Researcher: How does a nanobody cover a surface where exposed aromatic rings lie beside charged side chains and a glycine-rich loop? It has to bury greasy groups without leaving polar ones unpartnered. The target here is acylphosphatase from Helcococcus.

Target sequence: MSFWDLFKNKKAEEIPVFADSPLKAYECIFEGRVQGVGFRYTVFDYANKLNLQGWVKNLDNGNVEAVIQGPDEKVDHLIKMMDQYSFAKIEKLNKKEIAINEEFEGFEIR

Starting nanobody: QVQLQESGGGLVQAGGSLRLSCAASGSILTILLGGWYRQAPGKEREFVAGITLFGRIYYADSVKGRFTISRDNAKNTVYLQMNSLKPEDTAVYYCAVIAVDDDGDGGGGDGEYEYWGQGTQVTVSS

Computed backbone of the complex, before any changes:
């Protein structure tokens, strides 16, 4: 059993209810030096700190894809923190709003 | 090559304390996730505690409040302080990490890899 398996499917303890802040979901494609440098793990770490939902995975072409769901301001904060992660370098980010997925229970690495 | 060196195990009376250390050596640039598992004879290996790069901490319910996990990034070392030990804590304790490794192939990290230690025996006598 992989040590990692206990972290991959952790449910967020509580998803805040936001009366005036829309719950939004985004597909993000990160290009640059983003694989093999801990990028997915830091996205996971920050997403759990911010109580965001979704997932992150490596793509075969060297990019990282993430689906990030939660309040807009927290999603923006996560992306800003990833830009500061010193072992990676984001050279291009494509961020596209997508439909809310009510099946998400937490944030995982795929 | 990366090696994990566990230390700090041994024999202790119930109510006592031990501190386990897990030092990563070799080509490790940083530990992304660090933690401890344990396995008692005849039982499955179970999660004990984990810590992330940014300091999020997880404990198994059976150890919460008694054990403390910590890390020293300058030494690439993860620690488990075990207080108020019980006979039920008797097990082989395994360190595990997910780390960014630089084997010299391209400069700067070239993979995230899972590593396990060989285990250290902890025995708590009543």
């Amino acid at each position: 059993m992989s040590f990692w398996d206990l972290f991959k499917n952790k449910k967020a303890e509580e998803i805040p209810v936001f009366a005036d802040s829309p719950l939004k979901a985004y597909e993000c494609i990160f290009e640059g030096r983003v694989q093999g440098v801990g990028f997915r793990y830091t996205v996971f770490d920050y997403a759990n700190k911010l109580n965001l939902q979704g997932w992150v995975k490596n793509l075969d072409n060297g990019n990282v894809e993430a689906v990030i769901q939660g309040p807009d301001e927290k999603v923006d904060h996560l992306i800003k923190m990833m830009d500061q992660y010193s072992f990676a370098k984001i050279e291009k980010l494509n961020k596209k709003e997508i439909a809310i997925n009510e099946e998400f229970e937490g944030f995982e690495i795929r | 090559q990366v090696q994990l060196q566990e230390s700090g195990g041994g024999l202790v009376q119930a109510g006592g304390s031990l501190r386990l250390s897990c030092a990563a050596s070799g080509s490790i640039l940083t530990i992304l996730l660090g933690g401890w598992y344990r396995q008692a004879p005849g039982k499955e290996r179970e999660f004990v505690a984990g810590i992330t790069l940014f300091g999020r901490i997880y404990y198994a319910d059976s150890v919460k409040g008694r054990f403390t996990i910590s890390r020293d990034n300058a030494k690439n070392t993860v620690y488990l302080q075990m207080n108020s030990l019980k006979p039920e804590d008797t097990a082989v304790y395994y360190c595990a990490v997910i780390a960014v490794d630089d084997d010299g192939d391209g400069g700067g990290g070239d993979g995230e890899y899972e590593y396990w230690g060989q285990g250290t025996q902890v025995t708590v006598s009543s």

Modeller: Every effect on binding I describe, like every structure, is computed rather than measured. Numbering runs sequentially along each chain, with no antibody scheme. At the start, the binder's CDR1 lies against target F3, W4, F7, Y41 and F87. CDR2 meets the helix carrying target D45, and CDR3 reaches both the target's first helix and its loop from G36 to G38.

Researcher: What does T30D do in CDR1?

Modeller: Predicted affinity decreases. Binder T30 rests against target F87, whereas the aspartate variant cannot be placed reliably on the target. A charge beside a phenyl ring would give up water for little return, which may be the cause. The starting design stays.

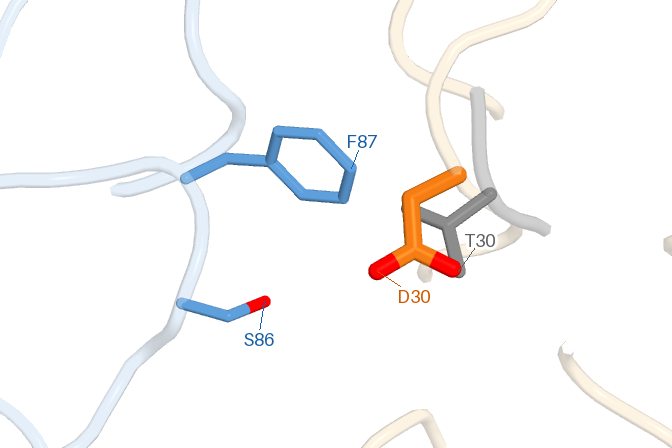
T30D is shown near target S86 and F87, with the old side chain gray, the new one orange and target residues blue. Here and below, any dashes link polar atoms that lie close in one sampled model; the discussion ignores those that don't recur across predictions.

Researcher: And I98F, in CDR3?

Modeller: Predicted affinity increases. Binder I98 touches target F3, W4 and Y41, and the phenylalanine settles against W4 and Y41, plausibly because a flat ring suits these aromatic neighbours. Elsewhere, the binder's L53 backbone gains a hydrogen bond to target D45, its R56 forms a salt bridge with that same aspartate, and its F54 reaches target M82. In exchange, binder Y37 loses its hydrogen bond to the target F3 backbone, and binder E112 its salt bridge with target R40. This variant becomes the best design so far.

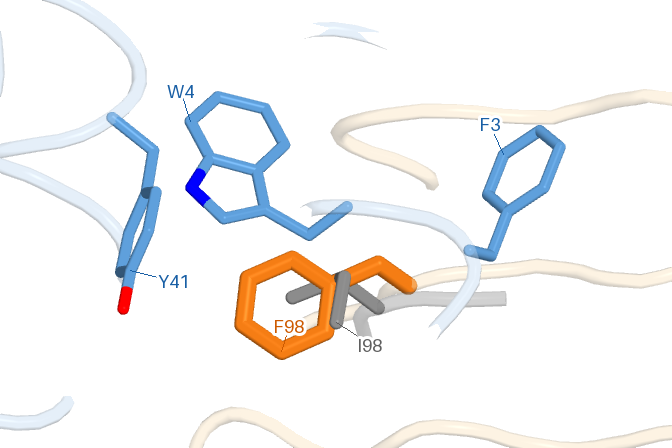
I98F is shown with target F3, W4 and Y41.

Researcher: Suppose we add L32T, G55E and E112F, one in each CDR.

Modeller: Predicted affinity is far lower, and none is kept. Beforehand, binder L32 and E112 both lie against target G38 and Y41, with E112 also hydrogen bonding to the backbone of target V37 and G38. Binder G55 only grazes target K49. The variant has no trustworthy bound structure. Phenylalanine cannot make the glutamate's hydrogen bonds, but any of the mutations could contribute.

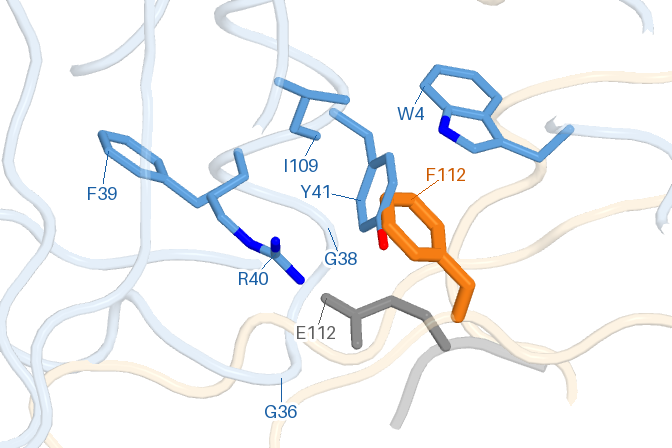
E112F is overlaid on the earlier design's pose, among target residues including G36, G38, R40 and Y41.

Researcher: What about E112D alone, which keeps the charge?

Modeller: It decreases predicted affinity sharply. The glutamate's packing and backbone hydrogen bonds at the target loop disappear, and aspartate finds no lasting contact. Binder L32 also leaves target G38. Aspartate is one methylene shorter, so the likely issue is reach. E112 stays.

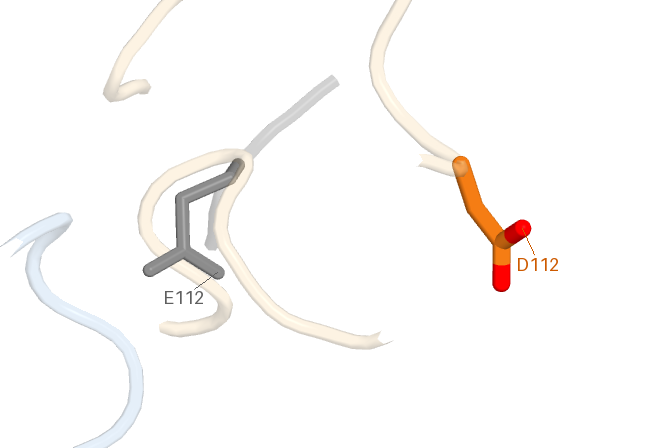
E112D is shown with the old binder superimposed on the new pose and no target residue near enough to draw.

Researcher: How do L32F in CDR1, T52S in CDR2 and V100A in CDR3 fare together?

Modeller: Predicted affinity is much lower, so they are dropped. In the best design so far, binder L32 fits against target G38 and Y41, binder T52 hydrogen bonds to target D45, and binder V100 touches target V37. The new arrangement is too uncertain to read. A ring might crowd position 32 and alanine might leave a gap, but neither effect is isolated.

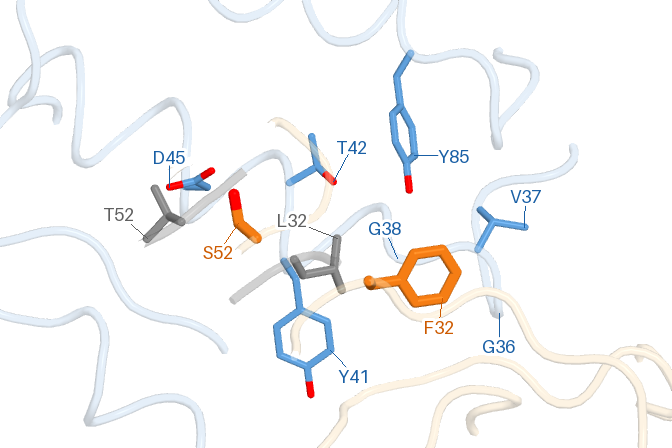
L32F and T52S appear with target residues including G38, Y41 and D45.

Researcher: What happens with G35K, at the end of CDR1?

Modeller: There is a large decrease in predicted affinity. Binder G35 only brushes target F3, and lysine makes no steady contact in its place. The binder shifts, separating its L32 from target G38, its Y37 from target F3 and its F54 from target M82. Perhaps a long, charged side chain cannot fit here without moving the whole interface. Glycine is retained.

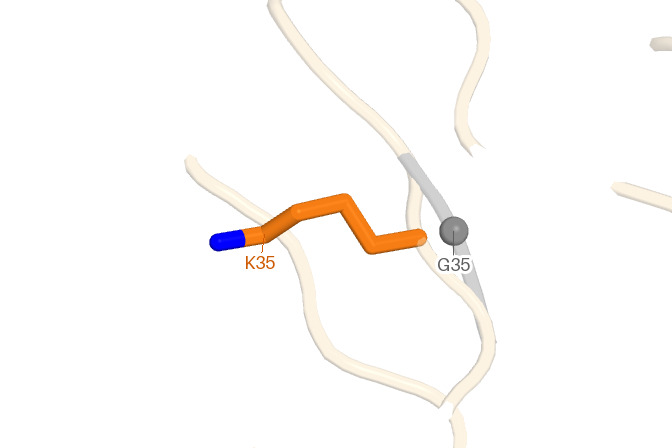
G35K is shown with the old binder laid over the new pose and no target residue within drawing range.

Researcher: And L33F, in the same loop?

Modeller: Predicted affinity is far lower than for the best design so far. Leucine contacts target F3, W4 and F7, while phenylalanine keeps only F3 and F7. Binder V100 picks up target F87, but binder L29 loses it, and binder L32 loses target G38. In this setting the larger ring seems to unseat CDR1, and the variant is set aside.

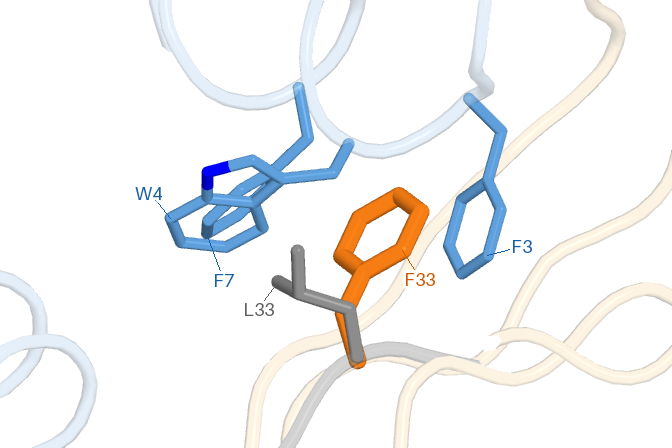
L33F is shown with target F3, W4 and F7.

Researcher: What of L53F in CDR2, with A96V and E114Q in CDR3?

Modeller: Together they decrease predicted affinity greatly. Binder F53 lies against target T42 and Y85 but lacks the backbone hydrogen bond that L53 makes to target D45. Binder V96 touches target F3 as alanine does. Binder Q114 hardly reaches F3, giving up the glutamate's hydrogen bond to that backbone and its contact with target S2. Binder L29 also loses target F87. The new packing apparently cannot repay these losses, and none of the mutations is carried forward.

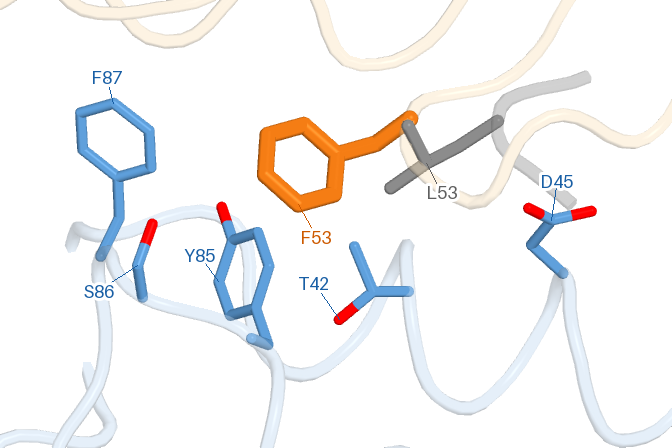
L53F appears with target residues including T42, D45 and Y85.

Researcher: Take L33N in CDR1, with V100A and D110E in CDR3.

Modeller: Predicted affinity is much lower, and the variant is discarded. Binder L33 normally sits among target F3, W4 and F7, binder V100 meets target V37, and binder D110 skims target G36 and V37. No dependable placement emerges afterwards. A polar amide among aromatic rings is a reasonable suspect, though not a proven one.

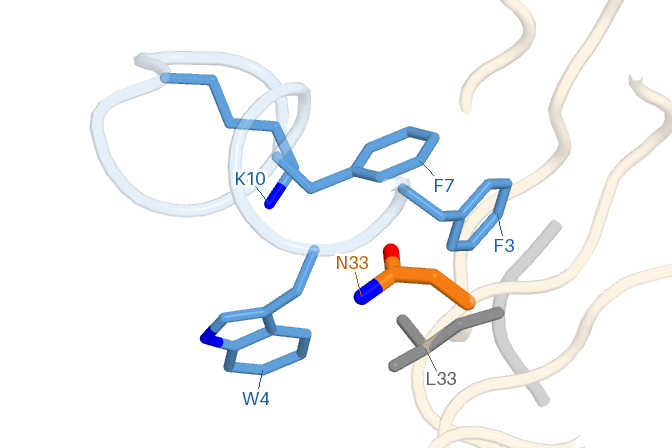
L33N is shown with target F3, W4, F7 and K10.

Researcher: How about G35D in CDR1, plus T52K and L53S in CDR2?

Modeller: Predicted affinity decreases steeply. Before the change, binder G35 lies just within reach of target F3, while binder T52 and the L53 backbone hydrogen bond to target D45. The variant's contacts cannot be assigned with confidence. Lysine might look like a partner for D45, but its length may not suit the space, and the other mutations confound the comparison. None is kept.

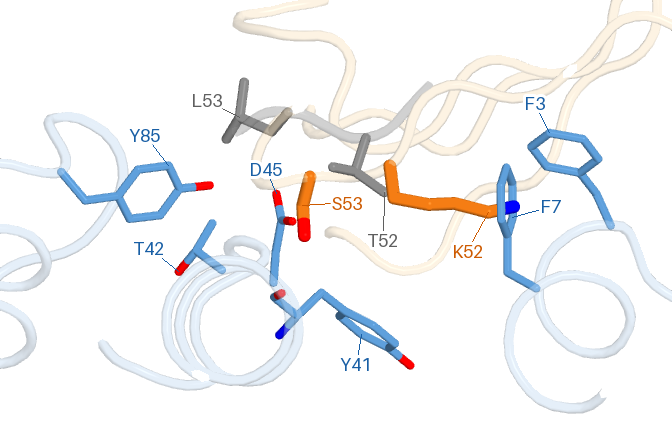
L53S and T52K are overlaid on the earlier design's pose, near target residues including Y41, T42 and D45.

Researcher: What does G34Y do in CDR1?

Modeller: It gives a far lower predicted affinity. Binder G34 has only a glancing contact with target F3, and the tyrosine variant has no reliable docked position. The contacts do not explain this, though lack of room for a ring is possible. The best design so far still carries only I98F.

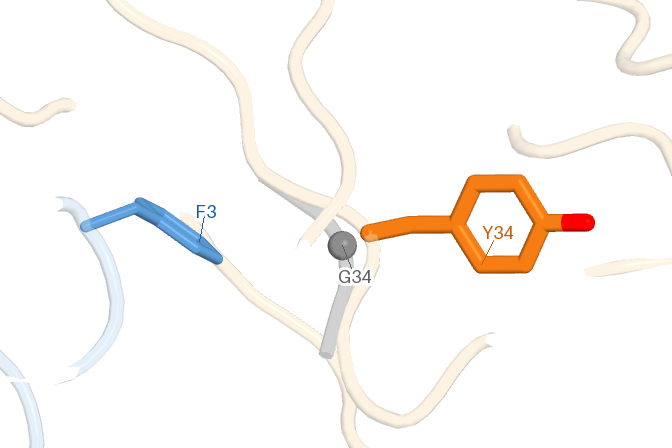
G34Y is overlaid on the earlier design's pose beside target F3.

Researcher: And T30V in CDR1, with T52S and Y58R in CDR2?

Modeller: Predicted affinity is higher, and all three are carried forward. Binder V30 keeps the contact with target F87, replacing a hydroxyl with a methyl that may suit the ring better. Binder S52 preserves the hydrogen bond to target D45 and now touches target F7, which binder R58 contacts as the tyrosine did. Binder R56 also gains packing and a backbone hydrogen bond at F7, while binder E114 loses its contact with target S2 and its bond to the F3 backbone. No single mutation can take the credit.

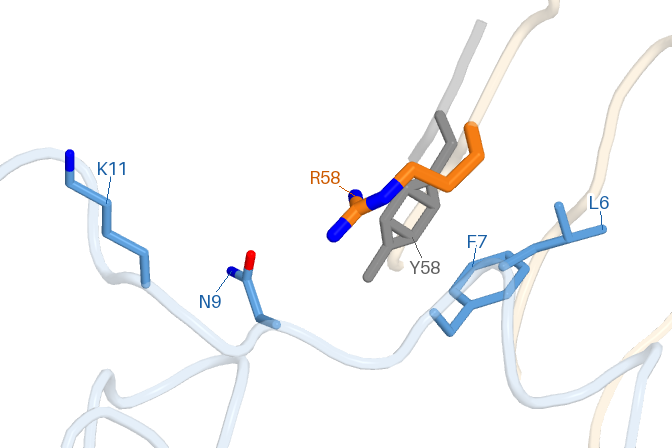
Y58R is shown with target L6, F7, N9 and K11.

Researcher: From there, what do L29W, F54W and F98M do, one in each CDR?

Modeller: They bring a large decrease in predicted affinity and are not kept. Binder W29 still meets target F87. Binder W54 retains target T42 and Y46 and trades M82 for M81, but loses packing on D45 and its backbone hydrogen bonds to target D45 and K49. Binder M98 touches only target W4, where F98 by now covers F3, W4 and Y41. The backbone bonds from binder L53 to target D45 and binder G111 to target G36 also go. Staying hydrophobic seems insufficient when shapes change.

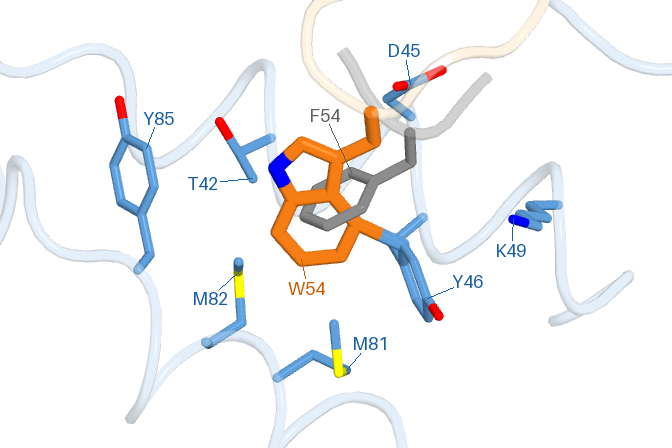
F54W appears with target residues including T42, D45, Y46, M81 and M82.

Researcher: What if L33F is made again, now alongside V30, S52 and R58?

Modeller: This time predicted affinity increases, and F33 joins the best design so far. The ring keeps leucine's contacts with target F3, W4 and F7 and extends to target Y41, F44 and D45, bridging the two helices. Binder R58 gains a hydrogen bond to the target F7 backbone. Only T30V, T52S and Y58R distinguish this from the earlier L33F variant, so the ring's effect depends on one or more of them. The smaller serine may make room, but that is an inference.

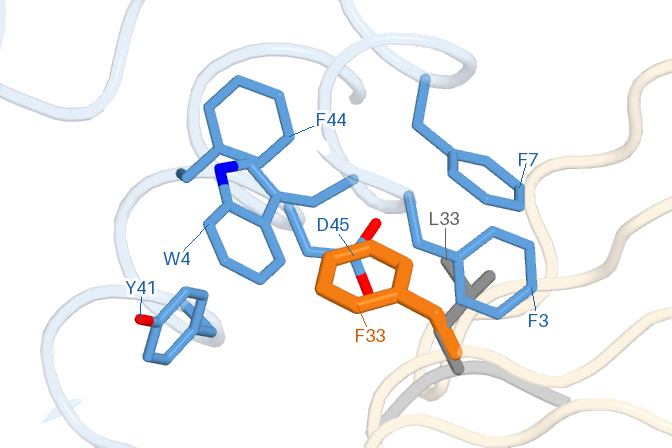
L33F is shown with target F3, W4, F7, Y41, F44 and D45.

Researcher: How does E112Q in CDR3 compare, keeping the length without the charge?

Modeller: Predicted affinity is lower. Glutamine still lies against target G38 and Y41, but loses target G36 and the hydrogen bonds to the V37 and G38 backbone. Binder L32 parts from target G38, and binder G111 loses its bond to target G36. A carboxylate is probably the better acceptor for this loop's backbone NH groups, so E112 remains.

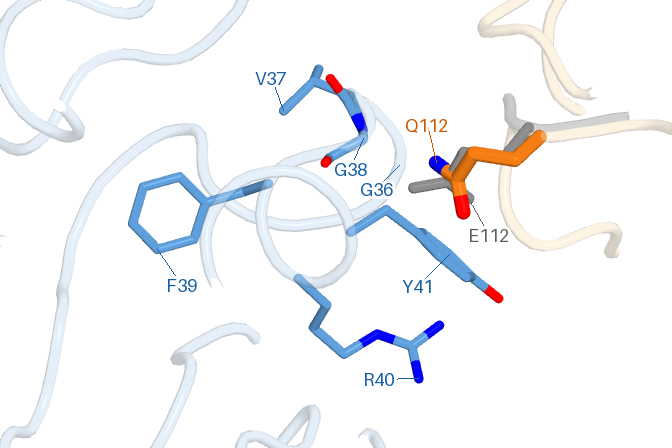
E112Q is shown beside the target stretch from G36 to Y41.

Researcher: And F98I, restoring the original CDR3 residue?

Modeller: Predicted affinity decreases, and F98 stays. Isoleucine touches the same target residues, F3, W4 and Y41. Binder E112 regains its salt bridge with target R40, while binder R58 loses its hydrogen bond to the target F7 backbone. Phenylalanine is favored in both backgrounds, perhaps because it fills the aromatic cluster better.

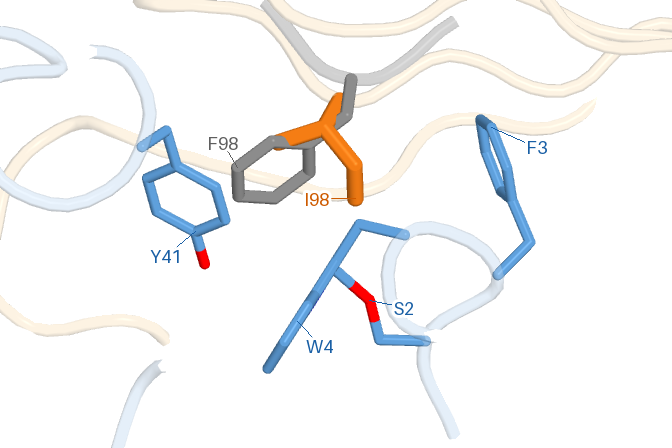
F98I is shown with target S2, F3, W4 and Y41.

Researcher: Which design is best overall?

Modeller: The one carrying T30V, L33F, T52S, Y58R and I98F. Its predicted affinity is far higher than the start's, and its interface is modelled with confidence.

Final sequence: QVQLQESGGGLVQAGGSLRLSCAASGSILVILFGGWYRQAPGKEREFVAGISLFGRIRYADSVKGRFTISRDNAKNTVYLQMNSLKPEDTAVYYCAVFAVDDDGDGGGGDGEYEYWGQGTQVTVSS

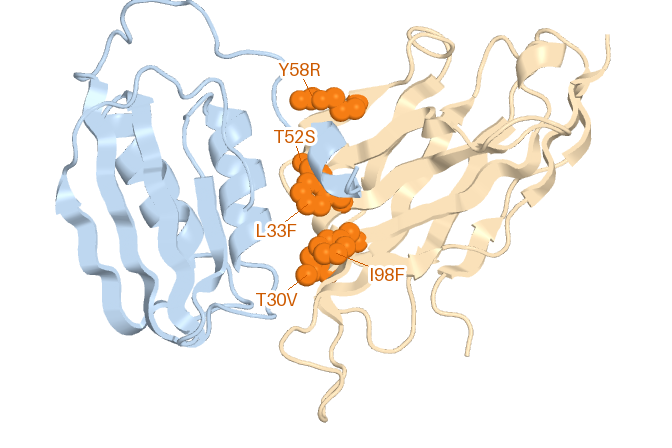
The whole final complex has the target in pale blue and the binder in pale orange, with side chains that differ from the start as orange spheres.

Researcher: So what does this target want from a binder?

Modeller: The predictions favor phenylalanines at binder positions 98 and 33 against the target's aromatic cluster of F3, W4, F7 and Y41, although F33 helps only in the design carrying V30, S52 and R58. They favor aliphatic side chains at binder 29 and 30 beside target F87, with leucine retained at 32 against target G38 and Y41. Around target D45, the preferred binder offers a small hydroxyl at 52, backbone hydrogen bonds from 53 and 54, and arginine at 56, while its R58 holds the backbone of target L6 and F7. At binder 112, glutamate appears to supply both the reach and the charge for the target loop's backbone, whereas its salt bridge with target R40 seems dispensable.

The predictions disfavor aspartate at binder 30, large side chains replacing the binder's glycines at 34 and 35, and shortening or neutralizing E112. They also suggest that a mutation rejected in one design can deserve another look once its neighbours change.